User: Which surface of the bacterial small ribosomal subunit protein bS6 does this nanobody cover?

Target: MSELKDNIRLFETVYIIRPNLDEEGVDKTIEAVEEFMKGQNCEILSTEKKGRKRLAYEVKKMRDGYYVHTVFKAGPEAIAQLKRMMSLSEDVIRELTIAVPKAALEAQA

Starting binder: QLQLVESGGGLVQAGGSLRLSCTASGSVYAMGWFRQGPGKEREFVAVIVVIFGTTYYVDSVKGRFTISRDNAKNTLYLQMNSLKSEDTAVYYCAAVDDKNDPDNLYWGKGTRVTVSS

Co-folded model of the target and the binder:
């Protein structure tokens, strides 16, 4: 039968913007990502500009750049489109997107 | 195969505190706590998204419980303050491994917490 009724989940993404963009370029990149997410019917809950960073080696492969962290609700097709959009961007050099367990979504409701 | 080992449960008076620990044998994207009280279904308590540090709590424990993690020890903590008799349960550590499958939870064996009035 139908298995698709409640396919909305809570996700978090961190993406890294290339380090040689100035603040205006960073802001425009964030705006483009968020406009894309809204077009994919994502519900953005928060976005935090983490700033310019180089994370320690205990995290997945690290890069210098400007780190942005967004918490949002989305369906699985929006995730695939977001990952593709960021992979094709000249300004986003890396992303890591993870799903939060479904039980946490229900607690947020 | 990811393994989770809990500790720290025990008997405590209402209003008291306990700290639970859970050590994971491998890489995880998220770790959290569930609990099962007498005659009840297992319920979500708290989760931390390990890489990002984001925390989520069930409403009944907000302000009383704090989830945290020691990355060097690969250990999850649950600091439980202002305990109530309703908090009596077996507490289970749960995790999502680094394959990013949120529906495939790994579970610990549980640790018993009893809050006496």
């Amino acid at each position: 039968m139908s298995e698709l009724k409640d396919n909305i989940r809570l996700f978090e993404t961190v993406y890294i913007i290339r380090p040689n963009l100035d603040e205006e370029g960073v802001d425009k990149t964030i705006e483009a990502v968020e406009e894309f997410m809204k077009g994919q019917n994502c519900e953005i809950l928060s976005t935090e500009k983490k700033g310019r960073k180089r994370l320690a080696y205990e995290v997945k492969k690290m890069r210098d750049g400007y780190y942005v962290h967004t918490v949002f609700k989305a369906g699985p097709e929006a995730i695939a489109q977001l990952k593709r959009m960021m992979s094709l961007s000249e300004d986003v050099i890396r992303e890591l997107t993870i799903a939060v367990p479904k039980a946490a979504l229900e607690a947020q409701a | 195969q990811l393994q989770l080992v809990e500790s720290g449960g025990g008997l405590v008076q209402a209003g008291g505190s306990l700290r639970l620990s859970c050590t994971a044998s491998g890489s995880v994207y998220a770790m959290g706590w569930f609990r099962q009280g007498p005659g009840k279904e297992r319920e979500f308590v708290a989760v931390i998204v390990v890489i990002f540090g984001t925390t989520y709590y069930v409403d009944s424990v907000k302000g009383r419980f704090t989830i945290s993690r020691d990355n060097a020890k690969n250990t999850l903590y649950l600091q439980m303050n202002s305990l109530k008799s309703e908090d009596t349960a077996v507490y289970y550590c749960a995790a999502v491994d680094d394959k990013n499958d949120p529906d495939n939870l790994y579970w610990g064996k549980g640790t018993r917490v009893t809050v006496s009035s």

Expert: It covers a largely hydrophobic face of the target's strands, along with the loop and helix near the C-terminus. All structures and binding effects here are computed, and however plausible, none is measured. Numbering runs sequentially along each chain, without an antibody scheme.

User: What does F52N+P102Y do to the starting binder?

Expert: It is strongly disfavored by the calculation. Binder F52 originally lies against target E12, T13, V14, H69, L96 and I98, and binder P102 against target A99. The mutant has no reliable pose. Losing the aromatic cover may matter, but the changes cannot be separated.

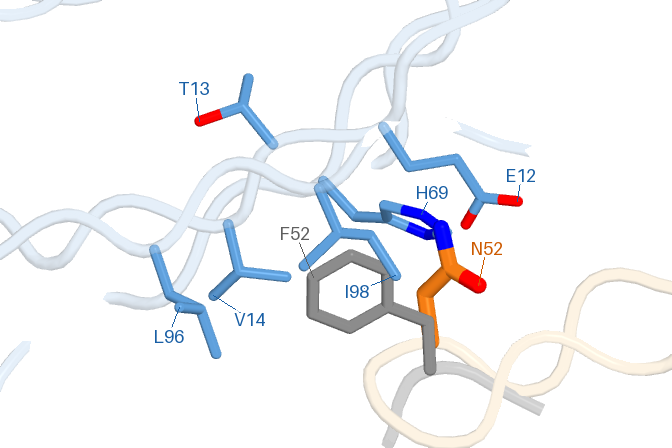
F52N overlaid on the earlier pose, with the old side chain gray, the new orange, and target E12, T13, V14, H69, L96 and I98 blue. The close-ups each come from a single predicted structure, whose polar contacts are dashed; the text counts only contacts that most of the models share.

User: And F52L+Y56F?

Expert: This is predicted to be neutral, so the start remains the current lead. Leucine keeps only target V14. Binder Y56 touches target L10, V100, A104 and Q108 and hydrogen-bonds to E12; phenylalanine loses that bond and meets L10, V71 and V100. Binder D103 also reaches target K102. Staying hydrophobic may be enough here.

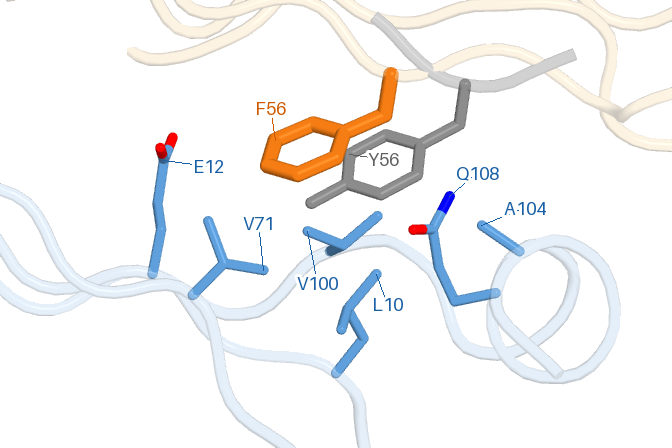
Y56F with target L10, E12, V71, V100, A104 and Q108.

User: What about F52H+Y56F?

Expert: The modelled interaction gets weaker, and the placement is uncertain. Only position 52 differs from the previous mutant, suggesting that polar histidine suits this patch less than leucine.

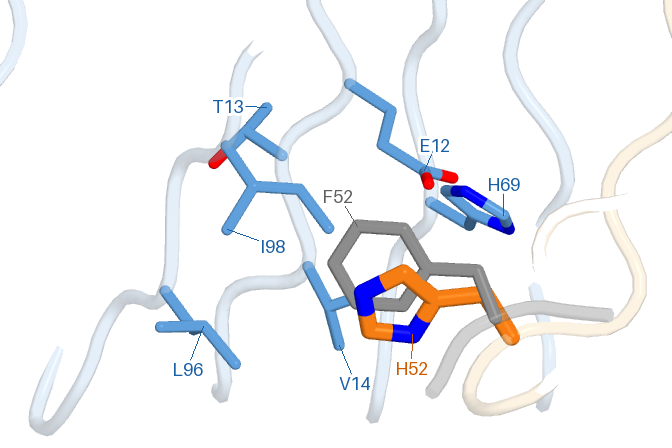
F52H with target E12, T13, V14, H69, L96 and I98.

User: How does Y29K+T54E fare?

Expert: The predicted effect is negative. In the current lead, Y29 rests on target I98 and T54 hydrogen-bonds to target E12. Glutamate might repel E12, though no dependable structure shows this and lysine could contribute.

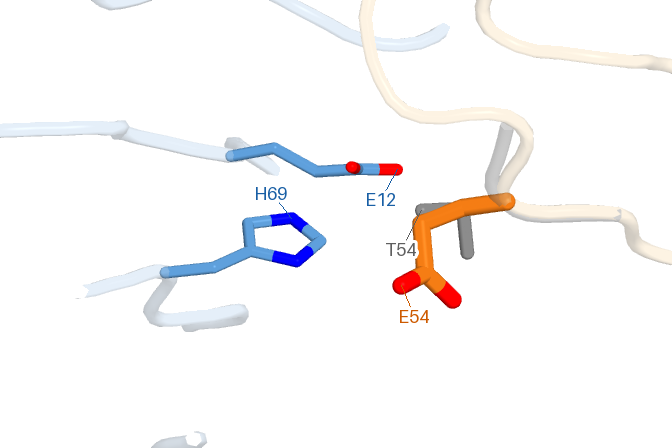
T54E on the earlier pose, beside target E12 and H69.

User: F52S+Y56T?

Expert: The calculation strongly disfavors it and settles on no pose. Small polar side chains probably cannot cover the hydrophobic surface beneath the original rings.

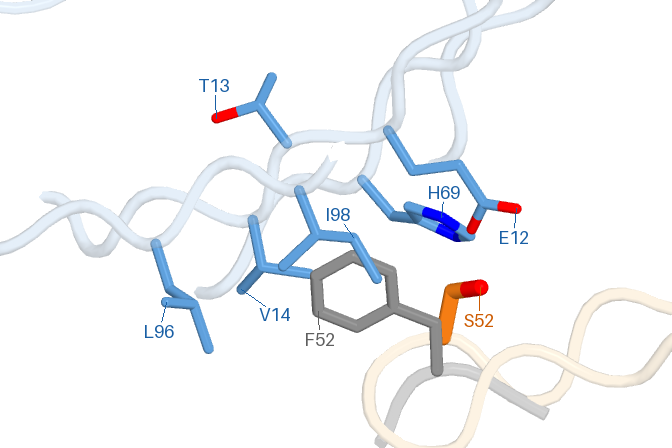
F52S on the earlier pose, near target V14, H69, L96 and I98.

User: What happens with Y29F+N100D?

Expert: It is predicted to be deleterious. The ring beside target I98 loses its hydroxyl, while binder N100, which has no stable target contact, becomes acidic. With the pose unresolved, the contacts offer no explanation.

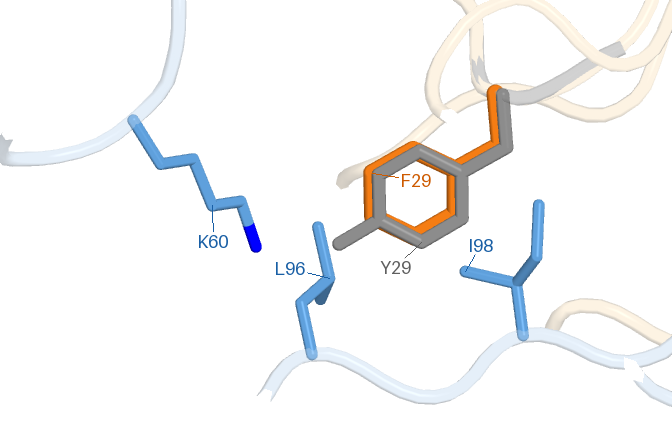
Y29F on the earlier pose, near target K60, L96 and I98.

User: And Y29V+D103E?

Expert: The modelled interaction is about as strong as before, and neither change is kept. Valine retains target I98 and adds V59, while glutamate preserves binder D103's salt bridge to target R9. Binder R69 gains a bridge to target E58, perhaps offsetting lost contacts with target L96, A103 and A107.

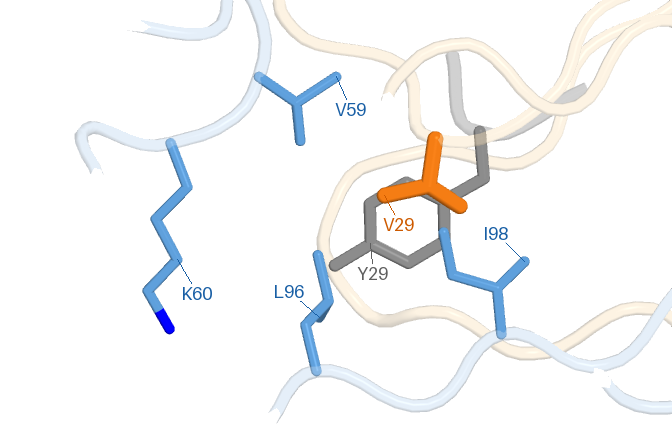
Y29V with target V59, K60, L96 and I98.

User: Y29F+N100Y?

Expert: This mutant is disfavored by the calculation and cannot be placed reliably. Binder N100 might support its own loop, but both replacements come with Y29F, so the cause is unclear.

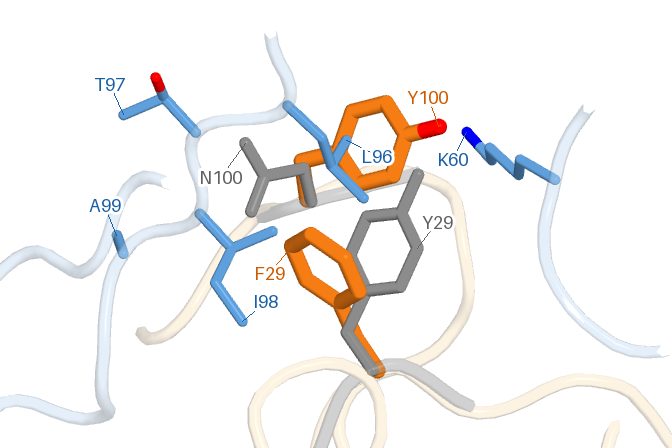
Y29F+N100Y on the earlier pose, with target K60, L96, T97, I98 and A99.

User: What does D103Y do alone?

Expert: Its predicted effect is negative. No trustworthy pose emerges, but uncharged tyrosine cannot form the salt bridge to target R9, a likely reason.

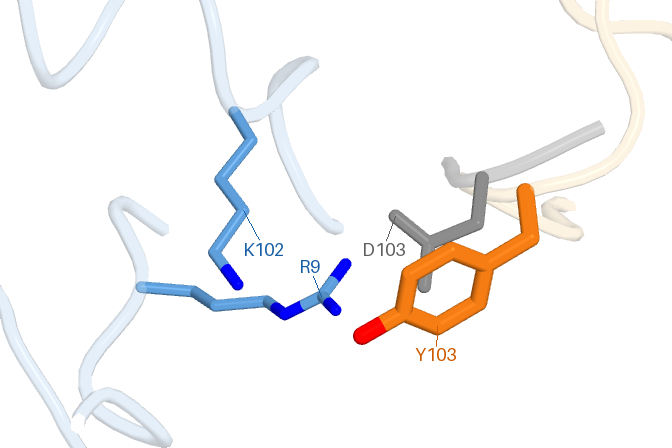
D103Y on the earlier pose, near target R9 and K102.

User: How about Y29D+Y56F?

Expert: The modelled interaction weakens, leaving the geometry uncertain. Aspartate would put a charge near hydrophobic target I98, and phenylalanine cannot hydrogen-bond to target E12. Either could contribute.

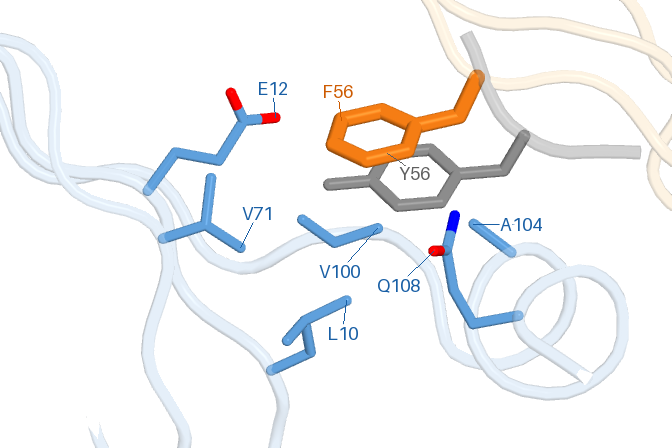
Y56F among target L10, E12, V71, V100, A104 and Q108.

User: Y56A+P102W?

Expert: It is predicted to be highly deleterious. Alanine removes the ring spanning target L10, V100 and A104, and tryptophan may crowd target A99. Both explanations are tentative without a credible pose.

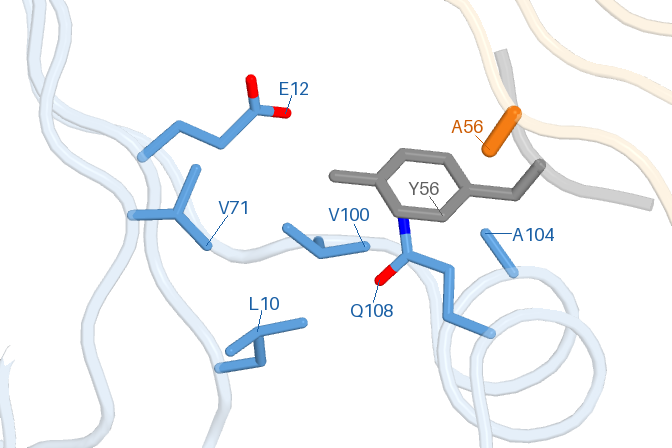
Y56A with target L10, E12, V100 and A104.

User: And Y56K+P102M?

Expert: The calculation disfavors it and gives no firm placement. Lysine plausibly suits the hydrophobic patch around target L10 poorly, while losing proline may loosen the binder loop beside target A99.

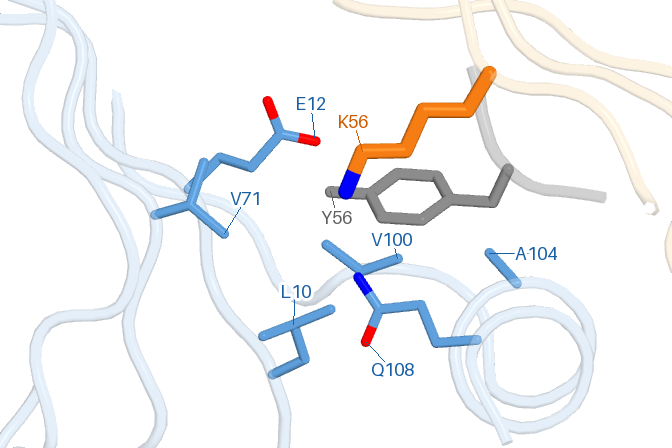
Y56K with target L10, E12, V100 and A104.

User: What about Y29F+L105W?

Expert: The modelled interaction gets much stronger, and this becomes the current lead. Binder F29 keeps target I98 and adds P101. Binder W105 also meets that proline, whereas leucine had no lasting contact. Aromatic rings often stack well on proline, which may explain the gain, though neither change is isolated.

Elsewhere, binder D103 now touches target K102 and hydrogen-bonds to its backbone, and binder F52 reaches target Y57. Binder V49 and P102 lose target I98 and A99, respectively.

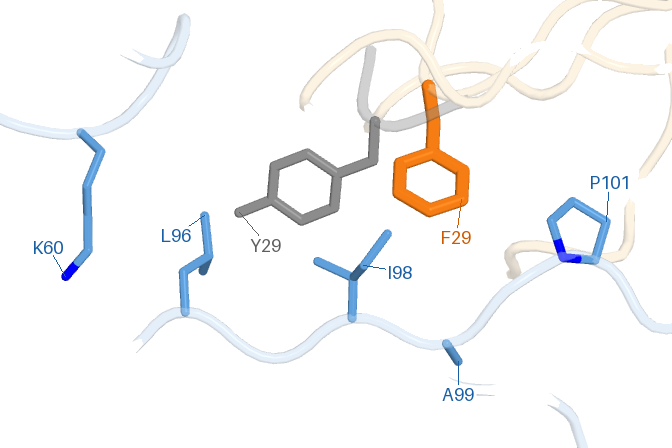
Y29F with target K60, L96, I98, A99 and P101.

User: From there, what does F29E+Y56F do?

Expert: It is predicted to be neutral and is not carried forward. Glutamate gives up target I98 and P101. Phenylalanine loses target Q108 and the E12 bond but keeps L10, V71, V100 and A104, while binder V49 gains target V100. Neither the ring at 29 nor the hydroxyl at 56 seems essential in this background.

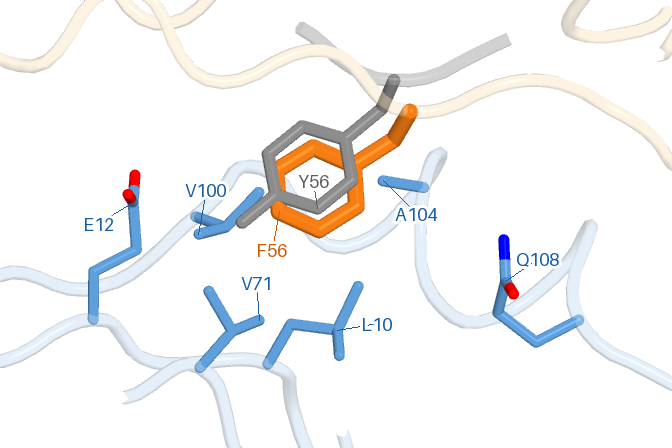
Y56F beside target L10, E12, V71, V100, A104 and Q108.

User: Y56I+D103I?

Expert: The predicted effect is strongly negative, with no convincing pose. Isoleucine cannot reproduce binder D103's polar links to target R9 and K102, and probably covers less surface than binder Y56.

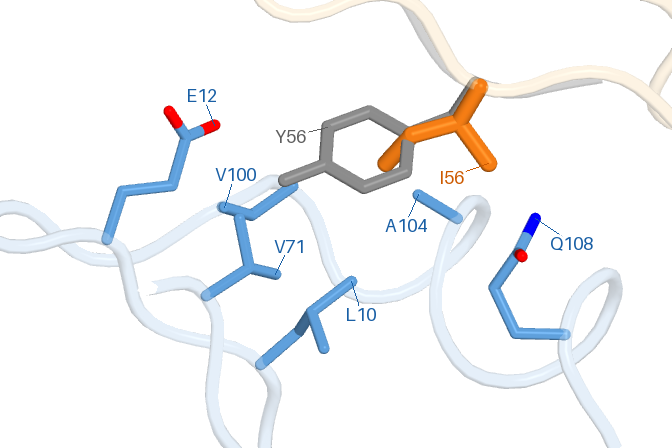
Y56I on the earlier pose, near target L10, E12, V100 and A104.

User: And T54A?

Expert: This single change is strongly disfavored by the calculation. Binder T54 sits against target E12 and H69 and hydrogen-bonds to E12. The mutant's placement is uncertain, but losing a hydroxyl that satisfies this carboxylate probably matters.

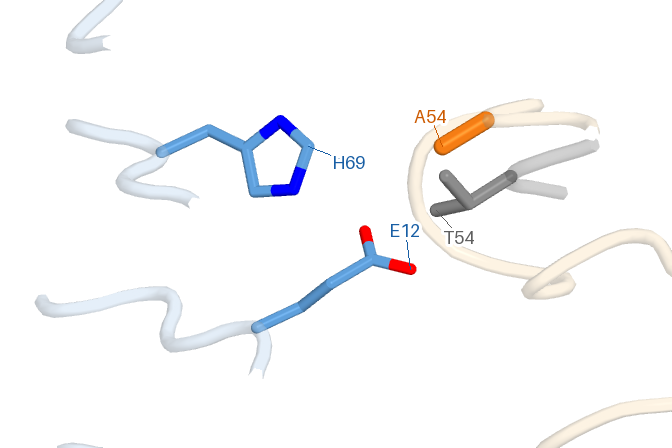
T54A with target E12 and H69.

User: How does D97E fare?

Expert: It is predicted to be beneficial and joins the current lead. Neither side chain steadily touches the target. Binder P102 regains target A99 and binder F29 loses target P101, which does not clearly explain the gain.

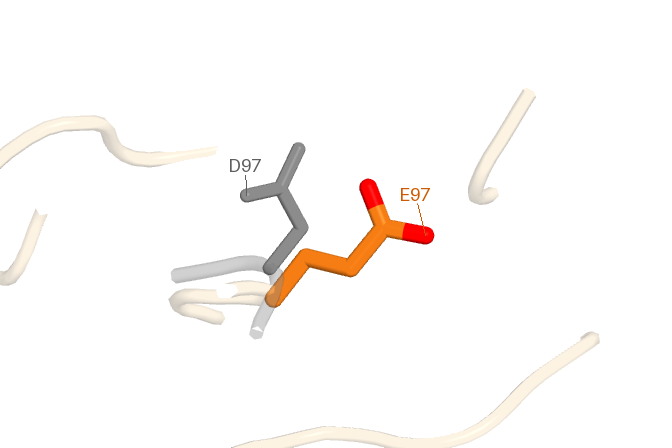
D97E, with no target residue close enough to draw.

User: T55K+W105F?

Expert: The modelled interaction is essentially unchanged, so the current lead stays. Binder position 55 has no persistent contact either way. Phenylalanine touches target P101 as tryptophan does, suggesting that a smaller ring suffices.

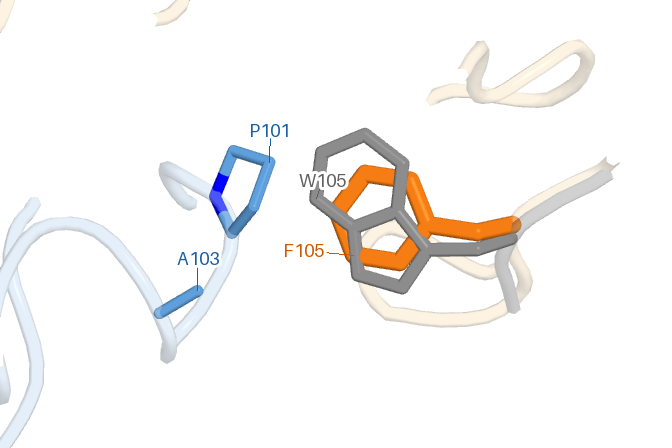
W105F with target P101 and A103.

User: What about V47M?

Expert: It is predicted to be neutral and is not kept. Valine only grazes target A104, whereas methionine lies against both P101 and A104. Binder Y56 loses target V71, possibly cancelling the extra packing.

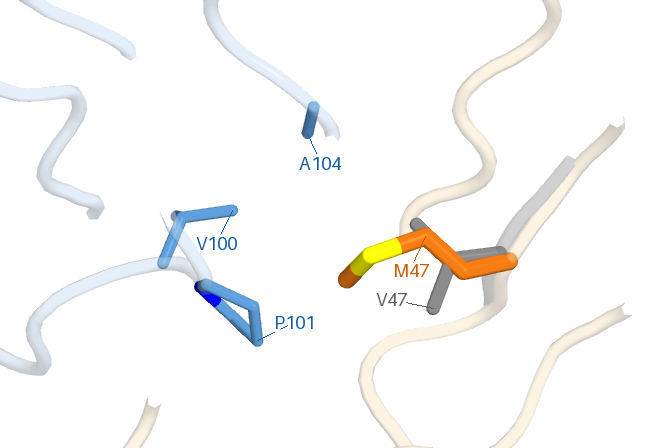
V47M with target V100, P101 and A104.

User: Which design ranks highest overall?

Expert: Y29F+D97E+L105W, which has a confidently modelled interface and is strongly favored over the start by the calculation.

Its sequence: QLQLVESGGGLVQAGGSLRLSCTASGSVFAMGWFRQGPGKEREFVAVIVVIFGTTYYVDSVKGRFTISRDNAKNTLYLQMNSLKSEDTAVYYCAAVEDKNDPDNWYWGKGTRVTVSS

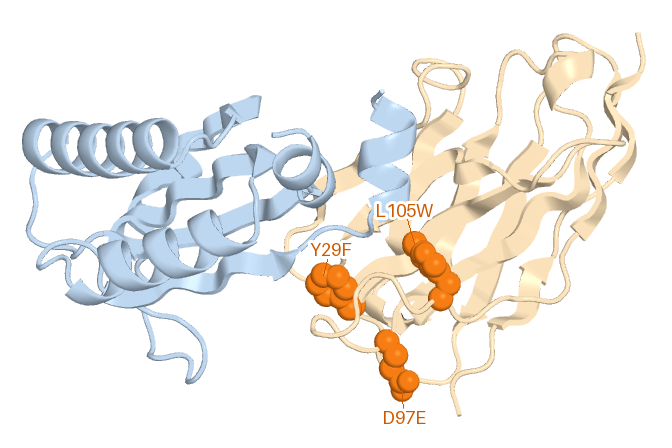
The final complex, with the target pale blue, the binder pale orange and the Y29F+D97E+L105W side chains as orange spheres.

User: What does this target want from a binder?

Expert: The predictions favor hydrophobic cover with specific polar anchors. On the binder, that means phenylalanine or leucine at 52 over target V14, an aromatic ring at 56 over target L10 and V100, threonine at 54 for target E12, and an acid at 103 for target R9. An aromatic at 105 against target P101 appears useful, and glutamate at 97 is favored for unclear reasons. Binder position 29 is more permissive, depending on the accompanying changes.

The predictions argue against removing the hydroxyl at 54 or the charge at 103. Paired changes also caution against polar residues at 52, nonaromatic residues at 56, and replacing binder N100 or P102.